# Reshaping a nanobody surface against an Lrp family transcriptional regulator

The target is a DNA-binding Lrp family transcriptional regulator from Rhizobiaceae, and the binder is a nanobody. Residues are numbered sequentially along each chain.

Target sequence: MKPIFVQLQCAPGKTYEVADALYATELISELYSTSGDYDLLLKIYVDSEEDIGKFINDHVASIPGIVRSLTTLTFRAF

Starting nanobody: EVQLVESGGGLVQAGGSLRLSCVASGITLSNKSMAWYRQPPGNERDWVATITRKGTRYADSVKGRFTVSRDNAKNTLYLQMNSLEPEDTATYYCWDPKRNIWGQGTLVTVSS

Predicted starting complex, target first:
């Protein structure tokens, strides 16, 4: 099972609320606040049989307060 | 079919109290994370409170006035709202974050 990473840009003042909502899903392995163009970086494990795009849309990008997201797939851990 | 149904909204005077209910069907609420959001007229949904196995958390604007609880026997989530202010006027929604399921909402109007 390979992780995927998602970076989230949150609406002004909404980062902590979005982080709280992400934790409440119980789907997030690791969650960090970050500097730069994005506000949050999260690591999740998605079943290889899942539609990753739909999963992210339904369980992450739909959370109130998110402006945009960037999903990074992984291929190999070293 | 999983459904969340909010109730208990209505018109209340400033300084008053109101208890909202969110009844779940198709899932068991015990030990699950649940949240309350509200949508003021003409605005986006704002977070109000979250309850998890580890405790409860509240938006700064409602701390000390609102309390989330649940009754596992009735499969119901509650939001007790005290010392209501006109700024609390909104449609209140309960949310199952893991399943991304929202209720239809219950309107609370606080008059001055």
């Amino acid at each position: 099972m390979k992780p995927i990473f998602v970076q989230l840009q949150c609406a002004p003042g909404k980062t902590y609320e979005v982080a709280d909502a992400l934790y409440a899903t119980e789907l997030i392995s690791e969650l960090y606040s970050t500097s730069g163009d994005y506000d949050l970086l999260l690591k999740i494990y998605v079943d290889s049989e899942e539609d990753i795009g739909k999963f992210i849309n339904d369980h992450v990008a739909s959370i109130p307060g998110i402006v945009r997201s960037l999903t990074t797939l992984t291929f190999r851990a070293f | 079919e999983v459904q969340l149904v909010e109730s208990g909204g209505g018109l209340v005077q400033a300084g008053g109290s109101l208890r909202l209910s969110c009844v779940a069907s198709g899932i068991t609420l015990s030990n699950k994370s649940m949240a309350w959001y509200r949508q003021p007229p003409g605005n986006e949904r704002d977070w109000v409170a979250t309850i998890t196995r580890k405790g409860t958390r509240y938006a700064d604007s409602v701390k000390g006035r609102f309390t989330v609880s649940r009754d596992n026997a009735k499969n119901t989530l509650y939001l007790q709202m005290n010392s209501l202010e006109p700024e609390d006027t909104a449609t209140y929604y309960c949310w199952d974050p893991k399943r991304n399921i929202w209720g239809q909402g219950t309107l609370v109007t606080v008059s001055s």

The structures and the effects on binding described here were all computed, the effects from how a structure prediction model scored each interface; none was measured.

## S33G

Position 33 lies in CDR1 of the nanobody. In the starting design, Ser33 packed against Ala24, a small residue on a target helix. The replacement with glycine removed the side chain altogether.

This variant was predicted to be helpful, and it became the incumbent. Gly33 kept only marginal contact with the target's Ala24 and Glu26, but the surroundings changed. The binder's Thr52 and Lys54 now packed against target Tyr23, and its Trp95 reached target Pro64. A plausible reading is that the smaller residue let neighboring side chains settle closer to the target.

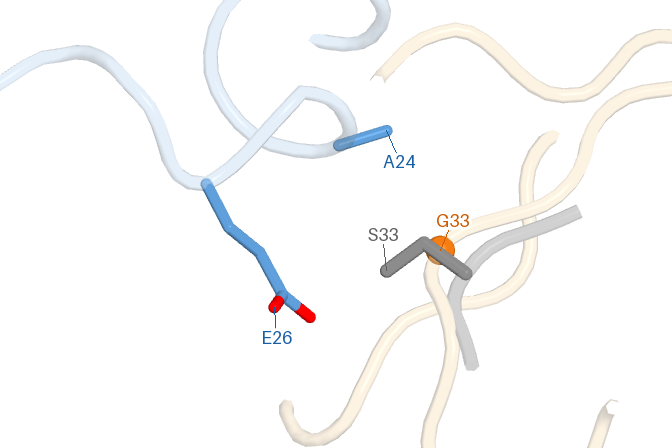
Close-up of S33G, with the old side chain in gray, the new residue in orange and target residues Ala24 and Glu26 in blue. Throughout, dashed lines are the polar contacts of just the one model drawn; some don't hold up in repeat predictions, and the text doesn't count them.

## R53K/K98R

Two positively charged residues were exchanged for each other's type. Arg53, in CDR2, had only a slight contact with target Glu26. Lys98, in CDR3, packed against target Thr25, while its backbone hydrogen-bonded to target His59.

The pair was predicted to be helpful, so both replacements were carried forward. Lys53 touched Glu26 as lightly as Arg53 had. Arg98 did more: its side chain hydrogen-bonded to the backbone of target Thr25 and Glu26 and packed against Thr25 and Leu27, while the backbone bond to His59 remained. Arginine can form more hydrogen bonds than lysine, which probably suits this loop. The contacts point to position 98, but the two changes were not tested separately.

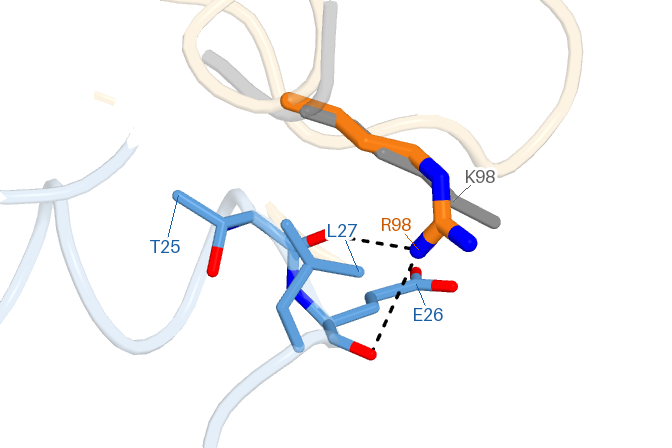
Close-up of K98R, showing target residues Thr25, Glu26 and Leu27.

## N100R

Asn100 sits in CDR3, facing a second target helix. In the incumbent, its side chain hydrogen-bonded to the backbone of target Asp58 and also to target Ser62. The replacement put a long, positively charged arginine in place of this compact polar residue.

The model judged N100R strongly harmful, and the incumbent stayed. No reliable binding arrangement emerged, so there are no new contacts to interpret. Arginine's extra length may have been hard to fit here; its charge alone does not explain the result, since an acidic residue, Asp58, lies nearby.

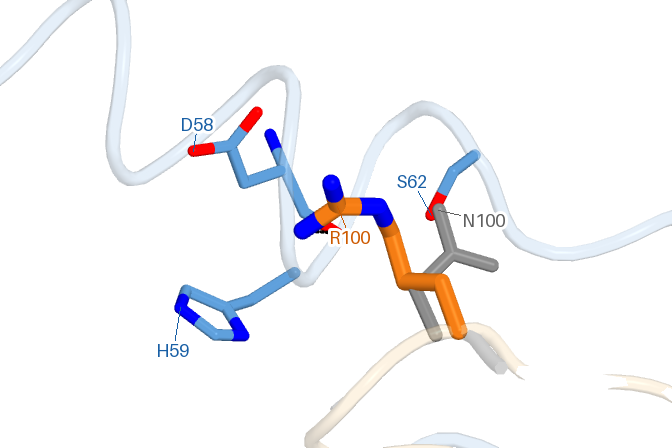
Close-up of N100R, showing target residues Asp58, His59 and Ser62.

## K54R

Lys54, in CDR2, packed against target Tyr23 in the incumbent. Replacing it with arginine kept the positive charge but changed the shape of the group carrying it.

The replacement was predicted to be harmless, with no real gain or loss, and it was not carried forward. Arg54 still packed against Tyr23 and added a hydrogen bond to it. That extra bond evidently counted for little in the prediction, perhaps because the packing against the tyrosine was already in place.

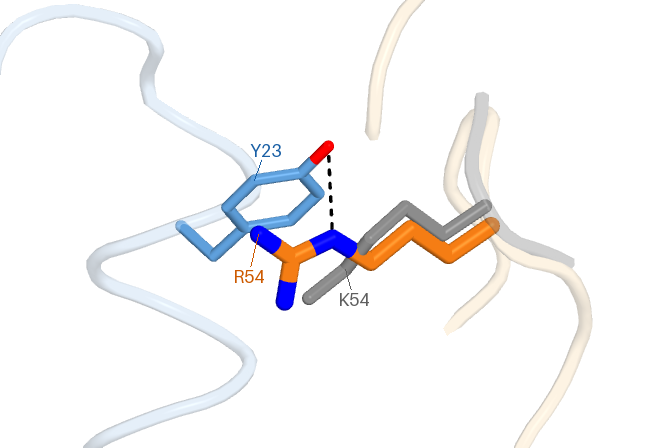
Close-up of K54R, showing target residue Tyr23.

## G33N/N100A

This variant changed both CDR1 and CDR3. Gly33 had only marginal contact with target Ala24 and Glu26. Asn100 held its hydrogen bonds to the backbone of Asp58 and to Ser62. The replacements gave position 33 a polar side chain and took one away from position 100.

Together they were predicted to be helpful, and the double variant became the incumbent. Asn33 hydrogen-bonded to the backbone of target Ala24 and to Glu26, and packed against Ala24. Ala100 gave up the hydrogen bonds but packed against Asp58 and His59. Elsewhere, the binder's Arg45 gained packing on target Pro64, while Thr50 lost Asp20 and Thr52 lost both Tyr23 and Ala24. The new polar contacts at position 33 may have outweighed those losses, though this variant alone cannot divide the credit.

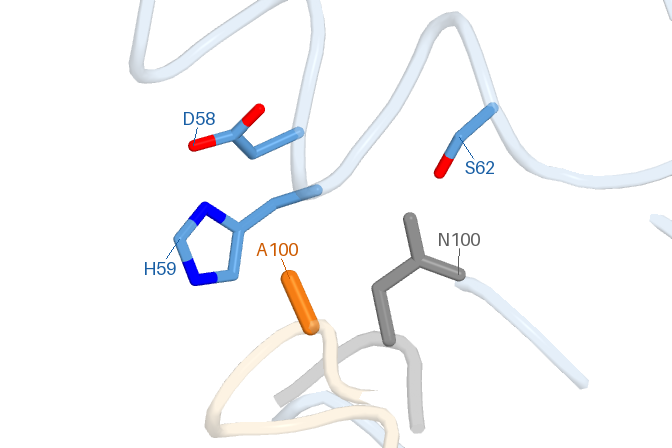
Close-up of N100A, showing target residues Asp58, His59 and Ser62.

## T52F

Thr52, in CDR2, no longer had a steady contact with the target in the incumbent. Phenylalanine offered a large aromatic surface in place of a small, partly polar side chain.

This was predicted to be strongly harmful, and the incumbent was kept. The model found no dependable arrangement for the complex. The old contacts do not explain so large a loss, since Thr52 had none to give up; the added bulk may have been difficult to accommodate.

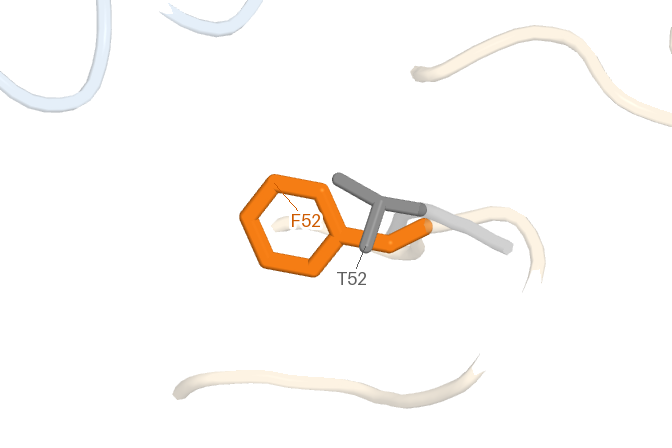
Close-up of T52F, with the variant laid onto the earlier design's pose and no target residue near enough to be drawn.

## N33D/R99Q

Asn33 hydrogen-bonded to the backbone of target Ala24 and to Glu26, and packed against Ala24. Arg99, in CDR3, only grazed target His59. The replacements gave position 33 a negative charge and removed the positive charge at position 99.

The model predicted a strongly harmful effect for the pair, so neither change was kept. It gave no trustworthy placement from which to read new contacts. Aspartate is close to asparagine in size, but its negative charge would probably be unwelcome beside target Glu26. How much the loss of Arg99 contributed is unknown.

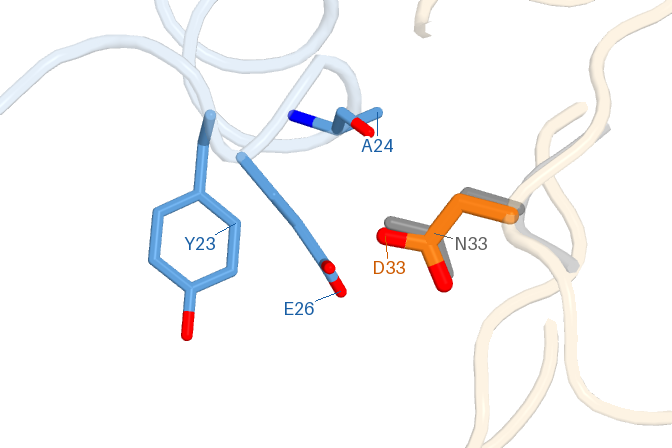
Close-up of N33D, showing target residues Tyr23, Ala24 and Glu26.

## R57F/P97E

Arg57, in CDR2, formed a salt bridge with target Asp20. Pro97, in CDR3, packed against target Ala24 and Thr25. The variant replaced the charged arginine with an aromatic residue and the compact proline with a negatively charged one.

Its predicted effect was strongly harmful, leaving the incumbent unchanged. The modelled complex did not settle into a credible position. Phenylalanine cannot form the salt bridge to Asp20, which may be part of the cause, but the two replacements cannot be separated.

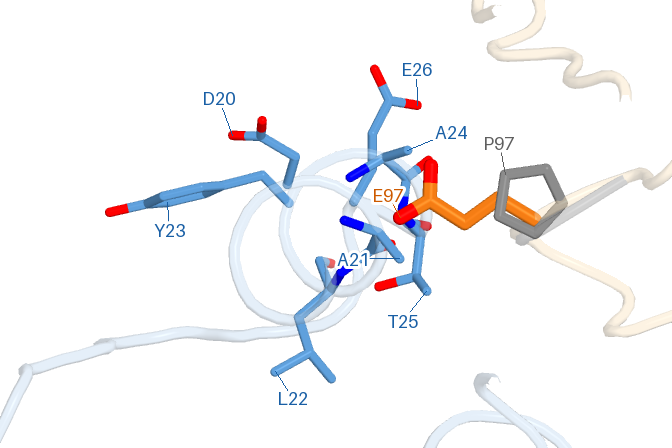
Close-up of P97E, laid onto the earlier design's pose, showing target residues Asp20 to Glu26.

## P97M/R98K

These neighboring CDR3 residues both faced the target. Pro97 packed against Ala24 and Thr25. Arg98 hydrogen-bonded to the backbone of Glu26, formed a salt bridge with Glu26 and packed against Leu27, while its own backbone bonded to His59.

Replacing both was predicted to be strongly harmful, and the incumbent remained. Here the new contacts could be read. Met97 packed against Ala21 and Ala24 but not Thr25. Lys98 kept Leu27 and the backbone bond to His59, yet lost both side-chain interactions with Glu26. The binder's Trp95 also lost its packing on Ala21. Losing the charged contact with Glu26 probably hurt, although the methionine may have contributed as well.

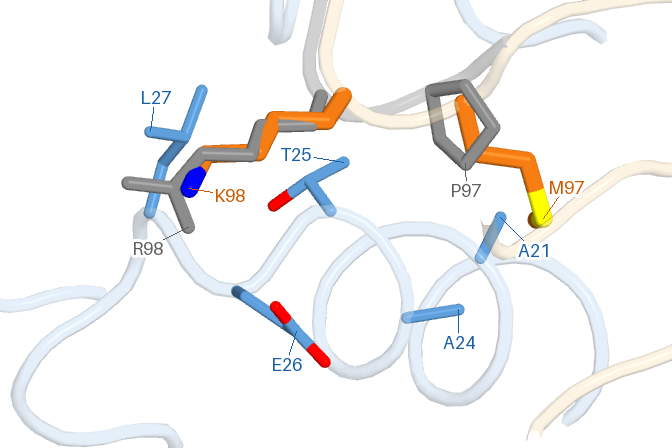
Close-up of R98K and P97M, showing target residues Ala21, Ala24, Thr25, Glu26 and Leu27.

## N33G/R98K

This variant returned position 33 to glycine and position 98 to lysine. At stake were Asn33's contacts with target Ala24 and Glu26, and Arg98's hydrogen bond, salt bridge and packing along the Glu26–Leu27 loop.

The combination was predicted to be strongly harmful and was set aside. Gly33 barely met Ala24 and Glu26. Lys98 retained the salt bridge with Glu26, the packing on Leu27 and the backbone bond to His59, and it added packing on Thr25. Thr52 regained Tyr23 and Ala24, and Lys54 regained Tyr23. These recovered contacts did not make up for what was lost, perhaps chiefly Asn33's hydrogen bonds.

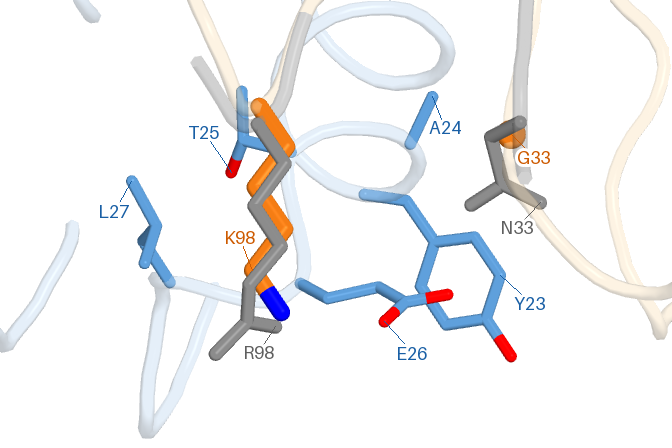
Close-up of R98K and N33G, showing target residues Tyr23, Ala24, Thr25, Glu26 and Leu27.

## N33G

Here the glycine replacement stood alone, with Arg98 left in place. Asn33 again had its hydrogen bonds to the Ala24 backbone and to Glu26, plus its packing on Ala24, to lose.

Even by itself, the change was predicted to be strongly harmful, and Asn33 stayed. No firm binding arrangement was found. Glycine has no side chain with which to replace those interactions, the likeliest reason for the loss. Glycine had been an improvement on serine in the starting design, but in this later setting it fell well short of asparagine.

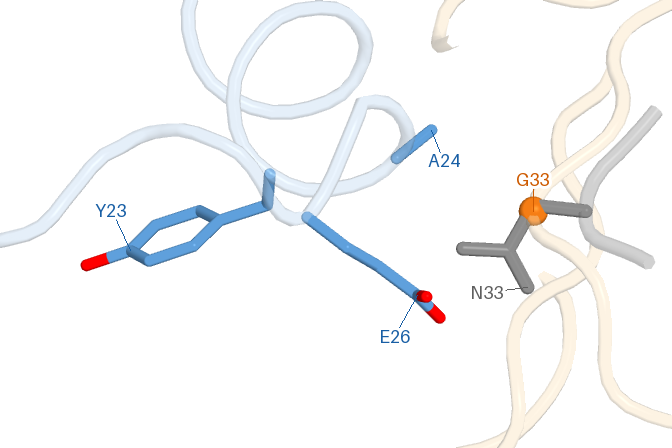
Close-up of N33G, showing target residues Tyr23, Ala24 and Glu26.

## N33F

Phenylalanine at position 33 exchanged a small polar side chain for a large aromatic one, next to the same target residues, Ala24 and Glu26.

The prediction was again strongly harmful, and the incumbent held. The model offered no convincing new contacts. Phenylalanine's side chain cannot hydrogen-bond as asparagine's did, and its size may also be a poor fit.

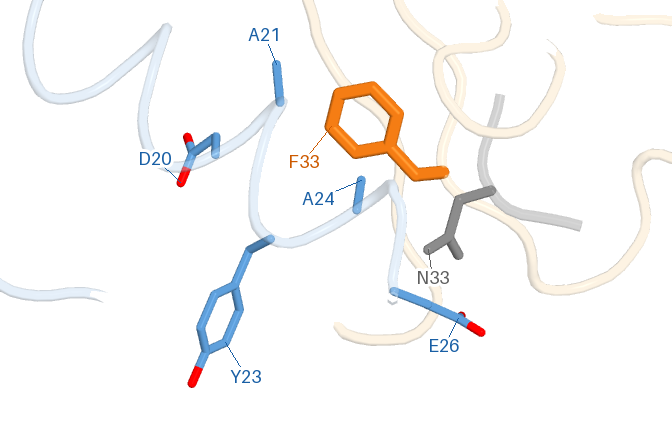
Close-up of N33F, showing target residues Asp20, Ala21, Tyr23, Ala24 and Glu26.

## N33Q

Glutamine carries the same amide group as asparagine on a side chain one carbon longer. It therefore kept the polarity that had served Asn33 at target Ala24 and Glu26 while changing the reach.

This close relative, too, was predicted to be strongly harmful, and it was not adopted. The complex lacked a well-defined pose. Since the chemical group is the same, the extra length is the likely problem.

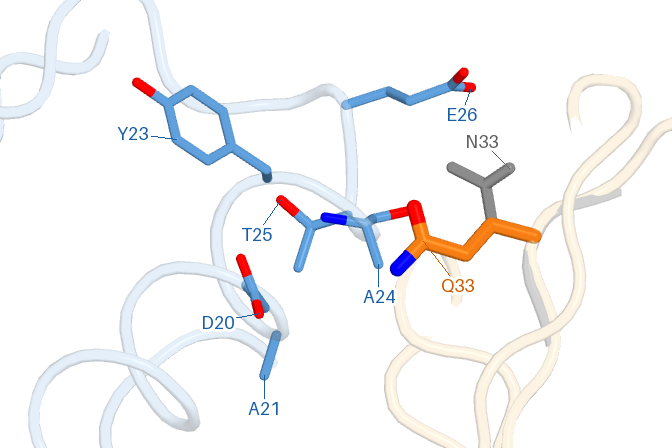
Close-up of N33Q, laid onto the earlier design's pose, showing target residues Asp20, Ala21, Tyr23, Ala24, Thr25 and Glu26.

## W95L

Trp95, in CDR3, packed against target Ala21 and Ile63, bridging a helix and a loop. Leucine is also hydrophobic, but smaller and not aromatic.

The replacement was predicted to be strongly harmful, so Trp95 was retained. Leu95 made no steady contact with the target, and the binder's Trp102 lost its packing on Pro64. Leucine probably offers too little surface to span the same ground.

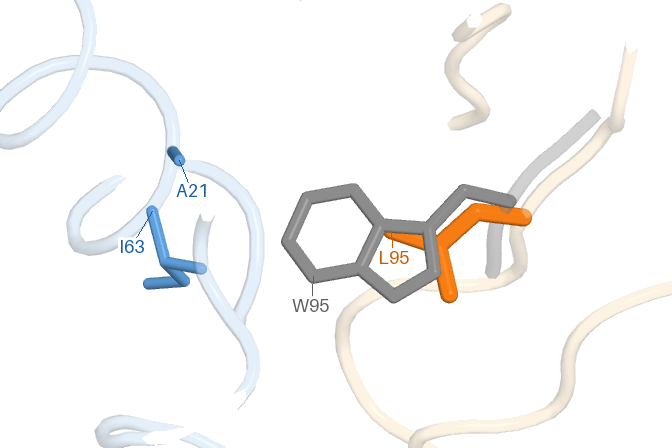
Close-up of W95L, showing target residues Ala21 and Ile63.

## R57H/P97S

Arg57 still held its salt bridge with target Asp20, and Pro97 its packing on Ala24 and Thr25. Histidine is shorter than arginine and usually less charged; serine is small and polar.

Together these changes were predicted to be strongly harmful, and both were dropped. No usable contacts emerged. A weakened link to Asp20 is one possible cause, but the proline's loss may matter just as much.

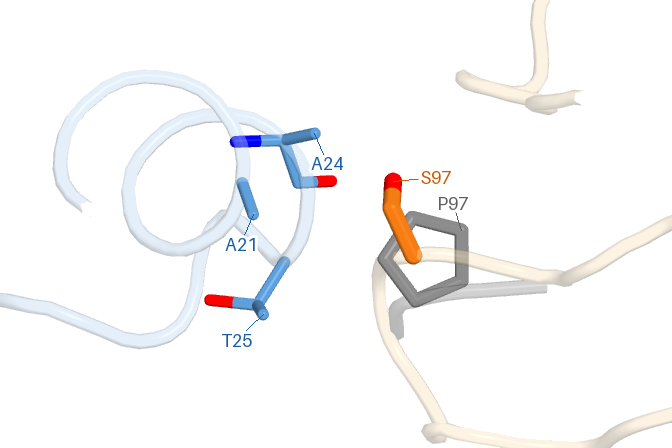
Close-up of P97S, laid onto the earlier design's pose, showing target residues Ala21, Ala24 and Thr25.

## N33M

Methionine at position 33 offered a long, flexible, hydrophobic side chain in place of Asn33, with its polar contacts to Ala24 and Glu26.

The model rated it strongly harmful, and asparagine kept its place. The predicted complex was too uncertain to show what Met33 might touch. Its side chain is a poor substitute for asparagine's hydrogen bonding, which likely counted against it.

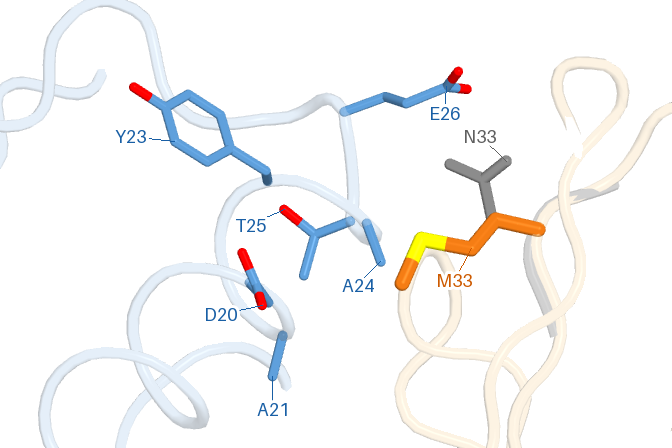
Close-up of N33M, laid onto the earlier design's pose, showing target residues Asp20, Ala21, Tyr23, Ala24, Thr25 and Glu26.

## W95E/P97T

Trp95 packed against target Ala21 and Ile63, and Pro97 against Ala24 and Thr25. The variant put a negative charge in place of the tryptophan and a small polar residue in place of the proline.

It was predicted to be strongly harmful, and the incumbent was unchanged. No settled arrangement appeared. A charged glutamate is poorly suited to the hydrophobic contacts Trp95 had made, though threonine's share in the loss is unresolved.

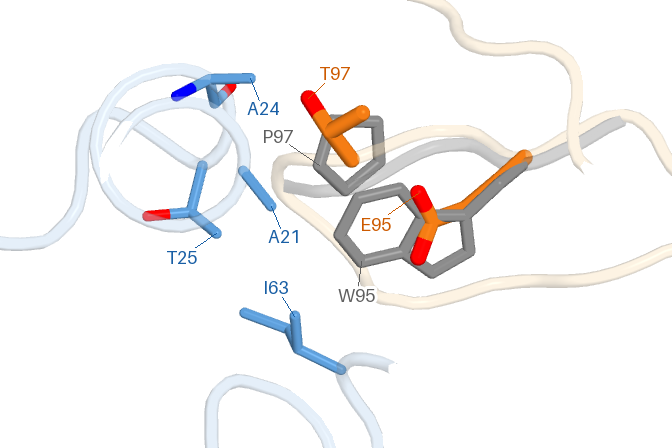
Close-up of P97T and W95E, laid onto the earlier design's pose, showing target residues Ala21, Ala24, Thr25 and Ile63.

## The best design

The overall best was the G33N/N100A variant, which also carried R53K/K98R. Relative to the start, its changes are S33N, R53K, K98R and N100A. It was predicted to be far better than the starting design, with moderate confidence in the interface.

Final nanobody: EVQLVESGGGLVQAGGSLRLSCVASGITLSNKNMAWYRQPPGNERDWVATITKKGTRYADSVKGRFTVSRDNAKNTLYLQMNSLEPEDTATYYCWDPRRAIWGQGTLVTVSS

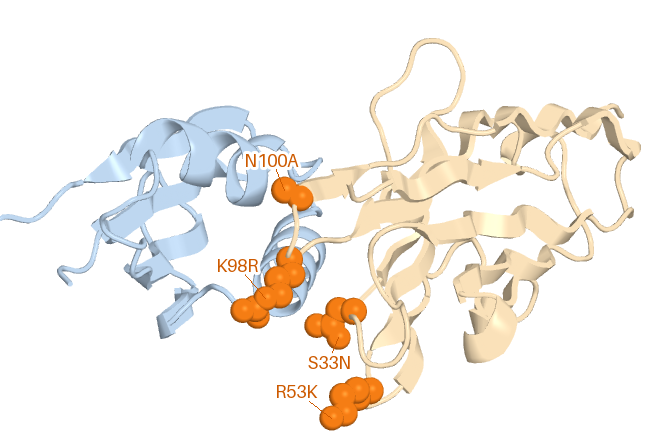
The whole final complex, with the target in pale blue, the binder in pale orange and the side chains that differ from the start as orange spheres.

## What this target wants from a binder

The predictions most clearly favor asparagine at binder position 33, where it meets target Ala24 and Glu26. Glycine, phenylalanine, glutamine and methionine each failed there alone, and aspartate failed alongside another change. Both polarity and a short side chain seem to matter.

At position 95, they favor tryptophan against target Ala21 and Ile63; leucine alone was a poor substitute. At position 98, arginine looks well matched to Glu26 and Leu27, but its benefit over lysine was never isolated. Likewise, Arg57 opposite Asp20 and Pro97 against Ala24 and Thr25 look worth keeping, although each was only changed alongside another residue.

Position 100 appears to suit a compact residue: alanine belongs to the best design, while arginine was strongly disfavored in the earlier asparagine background. At position 54, lysine and arginine were about equal beside Tyr23. The predictions also advise against phenylalanine at position 52, even though threonine there had no steady contact to lose.